# Residue swaps in a minibinder against a DUF3090 domain-containing protein

Target, a DUF3090 domain-containing protein from Propionibacteriaceae (possibly a single domain of it): MMLEFDRPDRCVVGTVGQPGNRLFLIQVAQGGQLAAVALEKQQAQLLGVRVAEVLDQLADLGHDVPPEQAPADMGPLDAPVNVDFRAAAIGLAWDSDSQRLVLELFSVEADEYSGENSLLQVRLTPAMAREFSGRAAVIVASGRPACPACGQPLDPGGHICPRANGYRGDLFS

Starting minibinder, 79 residues: MSKKKLQVLGMIPPDYENGGKVISIPAPGKIEQTVEEMTKNIDEMIKELEELEKKGEISKKLADLVIKRLKEIKKEINQ

The predicted pose of the binder on its target:
Amino acid sequence: MMLEFDRPDRCVVGTVGQPGNRLFLIQVAQGGQLAAVALEKQQAQLLGVRVAEVLDQLADLGHDVPPEQAPADMGPLDAPVNVDFRAAAIGLAWDSDSQRLVLELFSVEADEYSGENSLLQVRLTPAMAREFSGRAAVIVASGRPACPACGQPLDPGGHICPRANGYRGDLFS
Amino acid sequence: MSKKKLQVLGMIPPDYENGGKVISIPAPGKIEQTVEEMTKNIDEMIKELEELEKKGEISKKLADLVIKRLKEIKKEINQ
């Protein structure tokens, strides 16, 4: 139902699949918990732009916000890459109590028994949000696919997937 | 437990609902608003969503989903 990440260790855009058949994901990690939400390329692109705009507004108001710079974390998605749901909408909010930018990703499909839509909520510091935005721009522009089992980018030289076992490919939709 | 006072900054629907175009619905106004200002801006976003649905630019199902969440946030910030 609700996946809440109030102090995530990592929140990144990545892809799985091959050119022409790529699935974009937002993956969030916190203390051994891992979640991934599928989204459209254009949603990922626009979200990155909107986050950057919000960060600029925060900087203008005197908040300690890192400057726009190349993302430090272009590493692969954390394994295993399991898609929890597909985002029907993405909310962006500011939480003044925690001083964090809030991403909300939720499905239009309600759970069959509860009747509730799935929601992933993530609270990012301005530094983490800057990193998220910069990586989103790079991933959208590059289009490099990630390994569906472990989430590592598929470089031209390939890679050996340490987490191929347990991968469930029928959840790509 | 502290209250969660969220200032909505925008919503981004998927492109499959508007014929392949992604729509951004930004919240009007500046960051760091009063509860009164946040409430007014949520009401304006709801009105815009209703107009987009009337024009067929987003589906009723998607508009209802986003409006439901906006109303939940509005309730929380006013408590």

The site centres on a target strand running from Ala88 to Asp95, which pairs through backbone hydrogen bonds with the binder's first strand. On one side lies a helical face of the target bearing Gln43, Leu46, Arg50, Val54 and Leu58. On the other, target Glu104, Phe106 and Val108 meet the binder's second helix. All structures and binding effects here are computed rather than measured, and may be mistaken.

Each step applies its swaps to the current lead, the best design up to that point.

## 1. p.Pro13Met

Binder Pro13, in the first strand, only grazes target Gln43, Ala88 and Ala89. For p.Pro13Met, the model expects binding to rise. Methionine settles against target Ala89. Proline restricts the backbone and lacks an amide hydrogen, so its removal may matter as much as the added contact. The swap is carried forward.

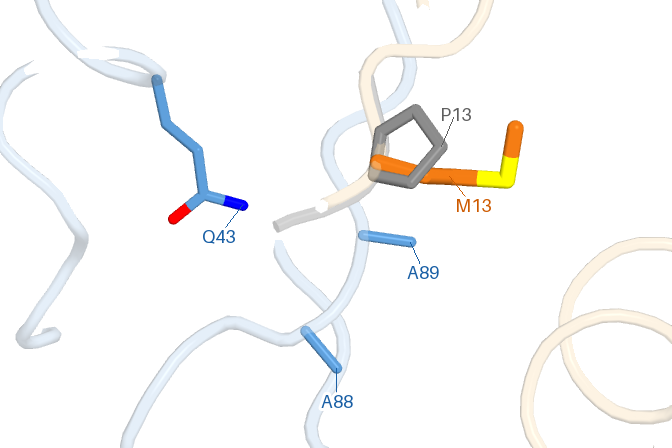
p.Pro13Met beside target Gln43, Ala88 and Ala89, with the old side chain gray, the new one orange and target residues blue. Only one of the repeated predictions is pictured each time, with dashes for its possible hydrogen bonds; the text counts only contacts that most of the models share.

## 2. p.Leu9Phe/p.Gly20Gln

Binder Leu9, in the first strand, lies against target Val54, Leu92, Ala93 and Trp94, and its backbone hydrogen-bonds to target Leu92 and Arg50. Binder Gly20, in the second strand, scarcely reaches target Gln42. Of note, p.Leu9Phe/p.Gly20Gln weakens predicted affinity for the target. Phenylalanine keeps leucine's packing partners but loses the bond to Arg50, while glutamine stays peripheral. The ring may be too bulky here, although neither swap is tested alone. Both are dropped.

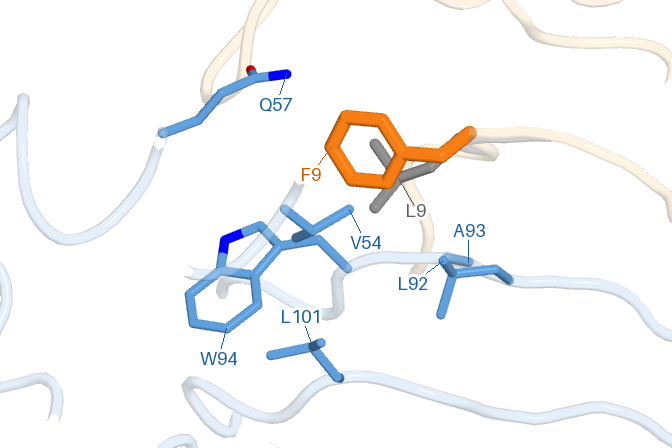
p.Leu9Phe among target Val54, Leu92, Ala93 and Trp94.

## 3. p.Gly10Asp/p.Pro26Gln

Binder Gly10, in the first strand, pairs with the backbone of target Leu92, and binder Pro26, in the second, brushes target Arg50. Against the current lead, p.Gly10Asp/p.Pro26Gln is predicted to win on binding. Both new side chains rest against Arg50, and the aspartate forms a salt bridge with it. Strand pairing persists, though binder Leu9 loses its backbone bond to that arginine. Matching the positive charge plausibly helps, but the credit cannot be divided. Both swaps are kept.

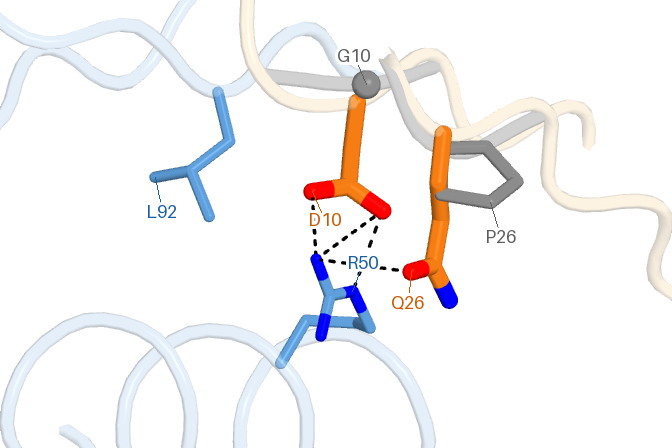
p.Gly10Asp/p.Pro26Gln with target Arg50 and Leu92.

## 4. p.Gln7Leu/p.Gln26Ile

Binder Gln7, in the first strand, pairs with the backbone of target Trp94, and binder Gln26 leans on target Arg50. When the binder is modified by p.Gln7Leu/p.Gln26Ile, its predicted affinity falls sharply. Those contacts survive, but in a binder loop Ile31 leaves target Val54 and Glu32 loses its hydrogen bond to target His63. Making these polar positions hydrophobic may disturb the loop, though the local contacts do not explain so large a loss. Neither swap is kept.

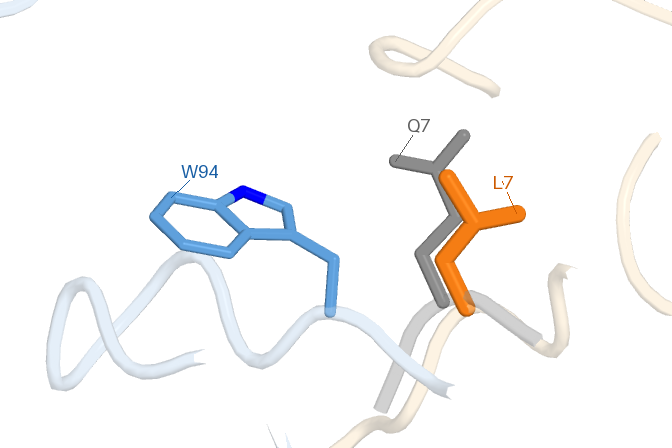
p.Gln7Leu next to target Trp94.

## 5. p.Ile31Met

Binder Ile31 reaches from its loop into a largely hydrophobic patch of target Val54, Gln57, Leu58 and Trp94. The p.Ile31Met variant's engagement with the target is expected to remain steady. Methionine meets the same residues, suggesting that a flexible nonpolar chain serves about as well as a branched one. The current lead keeps isoleucine.

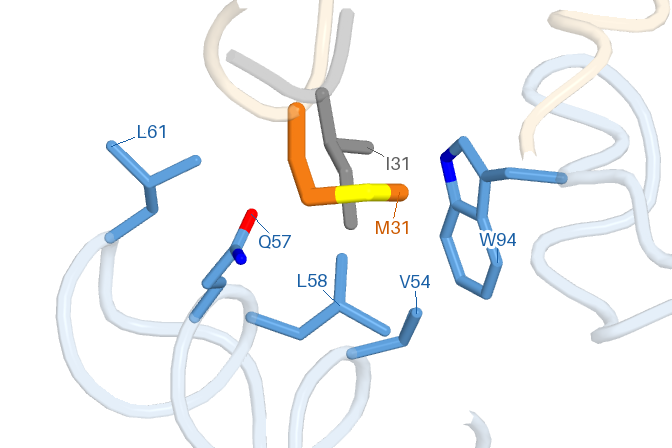
p.Ile31Met among target Val54, Gln57, Leu58 and Trp94.

## 6. p.Ser24Met

Binder Ser24, in the second strand, has only marginal contact with target Leu46. For p.Ser24Met, the computed affinity reads flat. Methionine reaches target Leu46 and Arg50, but binder Gln26 comes away from that arginine, so one contact may simply replace another. Binder Lys61 also trades packing against target Val108 for a hydrogen bond to its backbone. The swap is set aside.

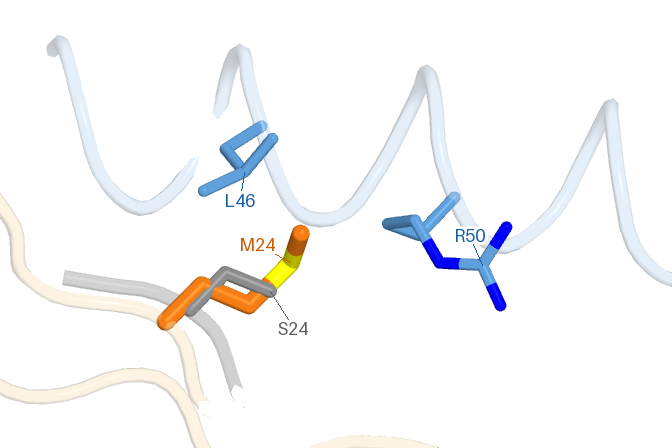
p.Ser24Met with target Leu46 and Arg50.

## 7. p.Lys61Asp

Binder Lys61, in the second helix, rests on target Val108. For p.Lys61Asp, the model expects binding to hold. The shorter aspartate hardly reaches that valine, which suggests that neither this contact nor the positive charge contributes much. Lysine stays.

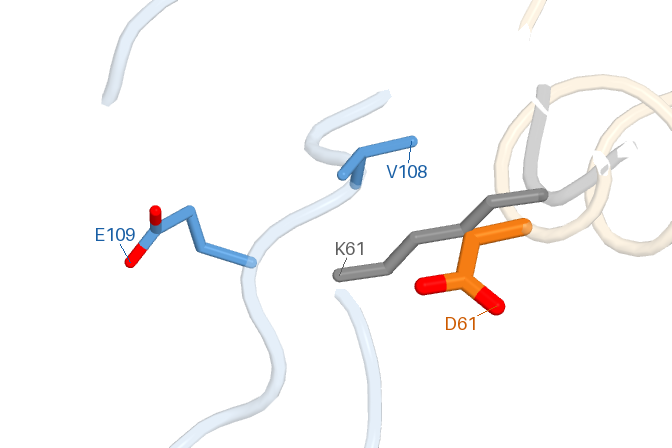
p.Lys61Asp near target Val108 and Glu109.

## 8. p.Pro14Ala

Binder Pro14, late in the first strand, sits against target Gln43 and Ala88. Of note, p.Pro14Ala improves predicted affinity for the target. Alanine still touches Gln43 and now forms a backbone hydrogen bond with Ala88. Unlike proline it has an amide hydrogen to donate, which probably lets the strand pairing extend. Nearby, the backbone of binder Ile12 bonds to target Gln43, binder Tyr16 meets target Arg86, and binder Val22 meets target Glu40, while binder Ile31 slips off target Val54. The swap joins the current lead.

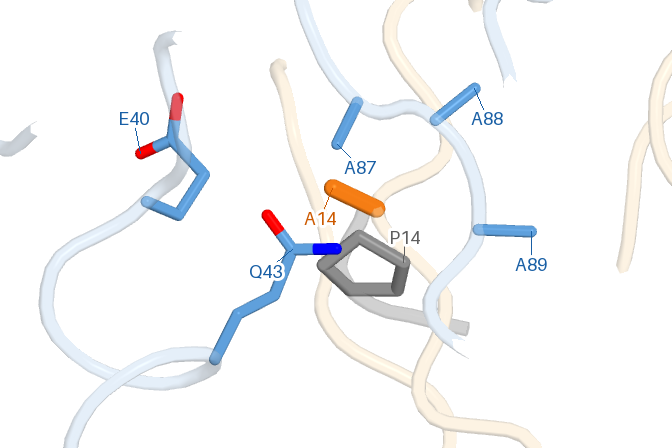
p.Pro14Ala with target Glu40, Gln43, Ala87, Ala88 and Ala89.

## 9. p.Ile31Val

Binder Ile31 now touches target Leu58 and Trp94. Against the current lead, p.Ile31Val is predicted to tie on binding. Valine keeps those neighbours and adds packing and a backbone hydrogen bond to target Gln57. Binder Glu32 gains contact with target Leu61, while binder Met11 loses target Phe106, so the changes may offset one another. The swap is not adopted.

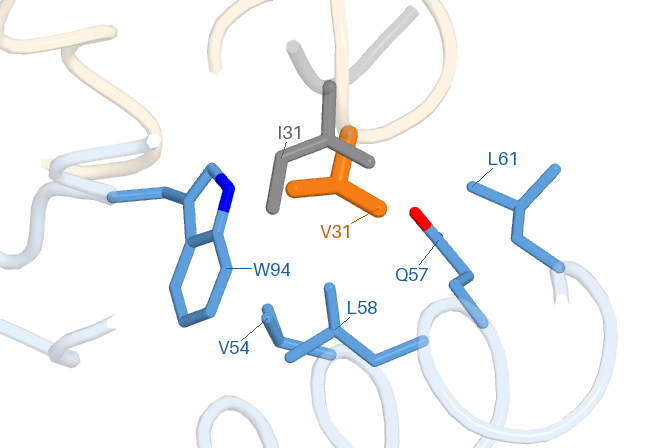
p.Ile31Val among target Gln57, Leu58, Leu61 and Trp94.

## 10. p.Leu9Lys

Binder Leu9 nestles against target Val54, Leu92 and Ala93. When the binder is modified by p.Leu9Lys, its predicted affinity holds steady. Lysine retains Val54, Leu92 and the strand pairing but lets go of Ala93, and binder Met11 parts from target Phe106. The hydrocarbon stem of lysine probably stands in for leucine. The current lead is unchanged.

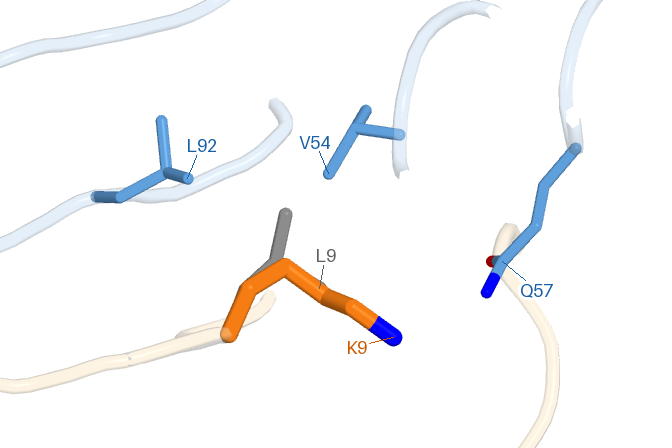
p.Leu9Lys with target Val54, Gln57 and Leu92, the old binder superimposed on the new pose.

## 11. p.Asp10Pro

Binder Asp10 makes a salt bridge with target Arg50 and a backbone hydrogen bond with target Leu92. The p.Asp10Pro variant's engagement with the target is expected to fade. Proline touches both residues and keeps the backbone bond, but the salt bridge disappears. Binder Gln26 gains a hydrogen bond to target Arg50, and binder Glu32 a contact with target Leu61, without making up the deficit. The lost charge is a likely cause, perhaps alongside backbone strain. Aspartate stays.

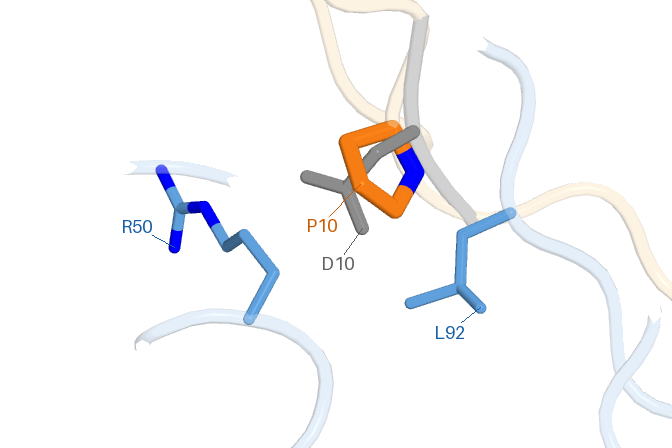
p.Asp10Pro beside target Arg50 and Leu92.

## 12. p.Ile31Val/p.Glu32Tyr

Binder Ile31 lies on target Leu58 and Trp94, and its loop neighbour Glu32 hydrogen-bonds to target His63. For p.Ile31Val/p.Glu32Tyr, the computed affinity reads flat. Valine adds contact with target Val54 and Gln57, including a backbone bond to the latter. Tyrosine gives up the histidine and merely skims target Leu61. Since valine alone also ties, the bond to His63 appears dispensable. Neither swap is retained.

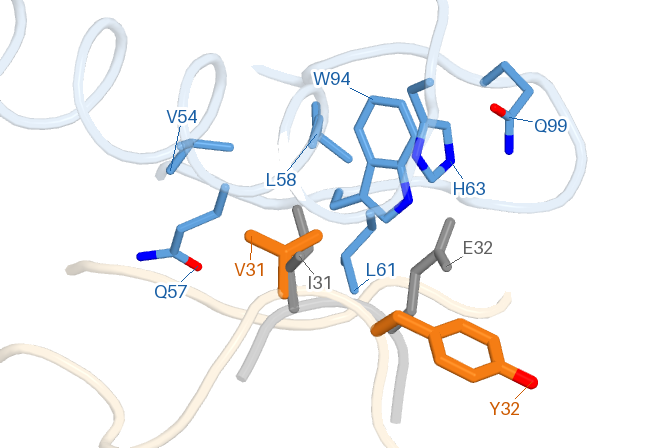
p.Ile31Val/p.Glu32Tyr with target Val54, Gln57, Leu58, Leu61, His63 and Trp94.

## 13. p.Leu9Val/p.Lys61Tyr

Binder Leu9 contacts target Val54, Leu92 and Ala93, and binder Lys61 contacts target Val108. For p.Leu9Val/p.Lys61Tyr, the model expects binding to hold. Valine, well suited to strands, preserves leucine's contacts, whereas tyrosine makes little contact with Val108. Binder Tyr16, Ile31 and Glu32 pick up target Val108, Val54 and Leu61, respectively, while binder Met11 and Leu65 lose target Phe106 and Val108. Packing seems to be redistributed with no net benefit, and the current lead stands.

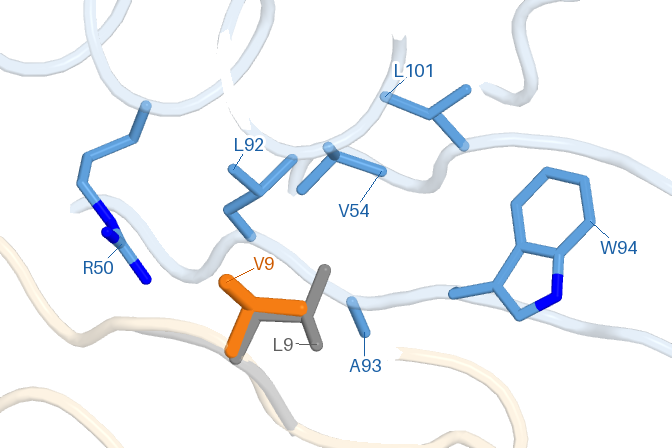
p.Leu9Val among target Val54, Leu92, Ala93 and Trp94.

## 14. p.Asp10Glu/p.Leu65Glu

Binder Asp10 pairs its charge with target Arg50, and binder Leu65, in the second helix, covers target Phe106, Val108 and Asn117. Of note, p.Asp10Glu/p.Leu65Glu leaves predicted affinity about as it is. Binder Glu10 preserves the salt bridge and strand pairing, so either acid seems adequate. Binder Glu65 keeps target Val108 and hydrogen-bonds to Asn117, perhaps compensating for the lost Phe106 contact. Neither swap goes forward.

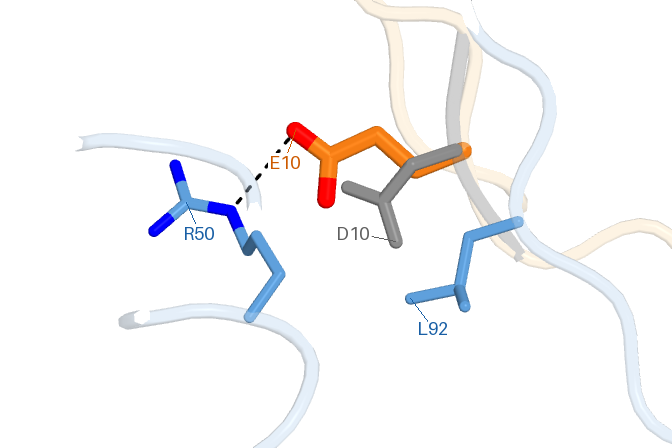
p.Asp10Glu with target Arg50 and Leu92.

## 15. p.Met13Ser

Binder Met13 rests on target Ala89. Against the current lead, p.Met13Ser is predicted to tie on binding. Serine still reaches that alanine, suggesting that the gain in step 1 owes more to removing proline than to methionine's bulk. Compensation is also possible: binder Lys61 and Lys68 form salt bridges with target Glu109 and Glu116, while some packing is lost at target Ala88 and Phe106 and rearranged at Val108. Methionine stays.

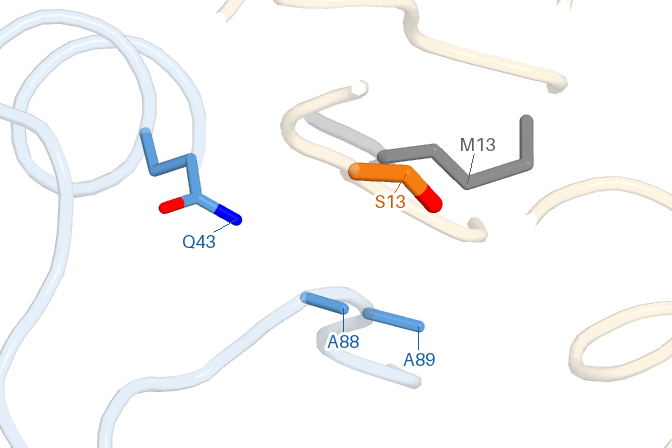
p.Met13Ser beside target Gln43, Ala88 and Ala89.

## 16. p.Tyr16Pro

Binder Tyr16, in the loop after the first strand, hydrogen-bonds to target Glu40 and lies against it, Arg86 and Ala88. When the binder is modified by p.Tyr16Pro, its predicted affinity holds steady. Proline touches target Val108 instead, and binder Ala14 takes up contact with target Glu40. A loop may accommodate proline more readily than a paired strand does. The current lead keeps tyrosine.

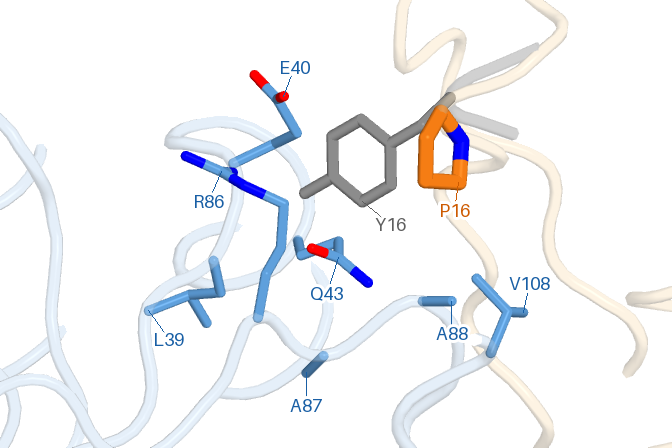
p.Tyr16Pro with target Glu40, Arg86, Ala88 and Val108.

## 17. p.Leu6Met/p.Val22Asn

Binder Leu6, just before the first strand, touches target Asp95 and Val102. Binder Val22, in the second strand, touches target Glu40, Gln42 and Gln43. The p.Leu6Met/p.Val22Asn variant's engagement with the target is expected to remain steady. Methionine sits on target Ala93 and Val102, and asparagine hydrogen-bonds to target Gln42, while binder Ile12 loses its backbone bond to target Gln43. These exchanges may roughly cancel, and both swaps are left out.

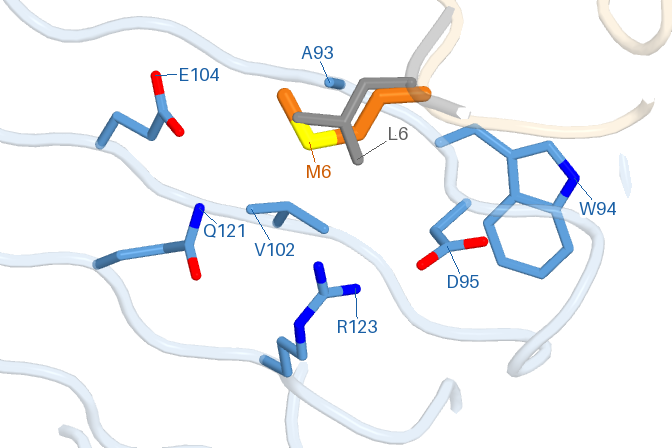
p.Leu6Met near target Ala93, Asp95 and Val102.

## 18. p.Met13Trp/p.Lys30His

Binder Met13 contacts target Ala89, and binder Lys30, in a loop, just grazes target Gln57. For p.Met13Trp/p.Lys30His, the computed affinity reads steeply down. The new residues keep those contacts, but hydrogen bonds from binder Ile12 to target Gln43 and from binder Tyr16 to target Glu40 vanish. Tyr16 bonds to the backbone of target Ala87 instead, and binder Glu32 gains a bond to target Trp94. The bulky indole may unsettle the strand, though histidine's part cannot be separated. Both swaps are dropped.

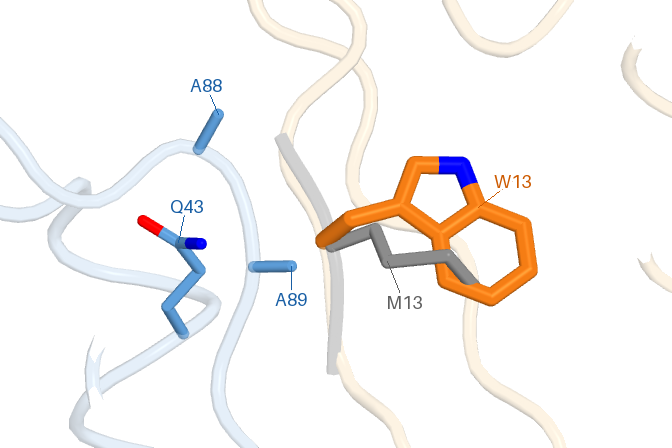
p.Met13Trp beside target Gln43, Ala88 and Ala89.

## The resulting design and the target's preferences

Best design overall: MSKKKLQVLDMIMADYENGGKVISIQAPGKIEQTVEEMTKNIDEMIKELEELEKKGEISKKLADLVIKRLKEIKKEINQ

It carries p.Gly10Asp/p.Pro13Met/p.Pro14Ala/p.Pro26Gln and is predicted to bind far better than the starting minibinder.

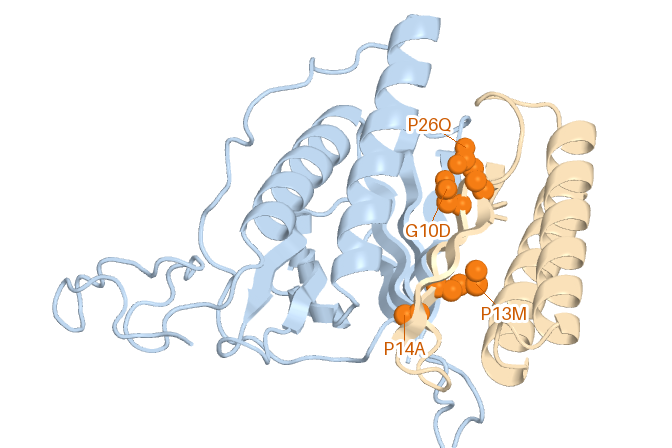
The whole final complex, with the target pale blue, the binder pale orange and side chains that differ from the start as orange spheres.

The predictions favor a binder strand that pairs along the target's edge, with binder positions 7, 9, 10, 12 and 14 bonding to the backbones of target Trp94, Leu92, Ile90 and Ala88. On that strand, they favor alanine at 14, methionine or serine at 13, and an acid at 10 facing target Arg50, with binder Gln26 alongside.

Packing positions appear more permissive. Binder position 9 accepts leucine, lysine or, in a paired swap, valine, and position 31 accepts isoleucine, methionine or valine. Binder Met11, Ile12 and Leu62 supply hydrophobic contacts and Arg69 a salt bridge to target Glu104, but their importance is untested. The swaps tried at binder positions 6, 16, 22, 24, 32, 61 and 65 leave predicted binding about level.

The predictions disfavor proline at binder positions 10, 13 and 14. They also argue against phenylalanine at 9, tryptophan at 13, and hydrophobic replacements for the glutamines at 7 and 26, though each of these cautions rests on a paired swap.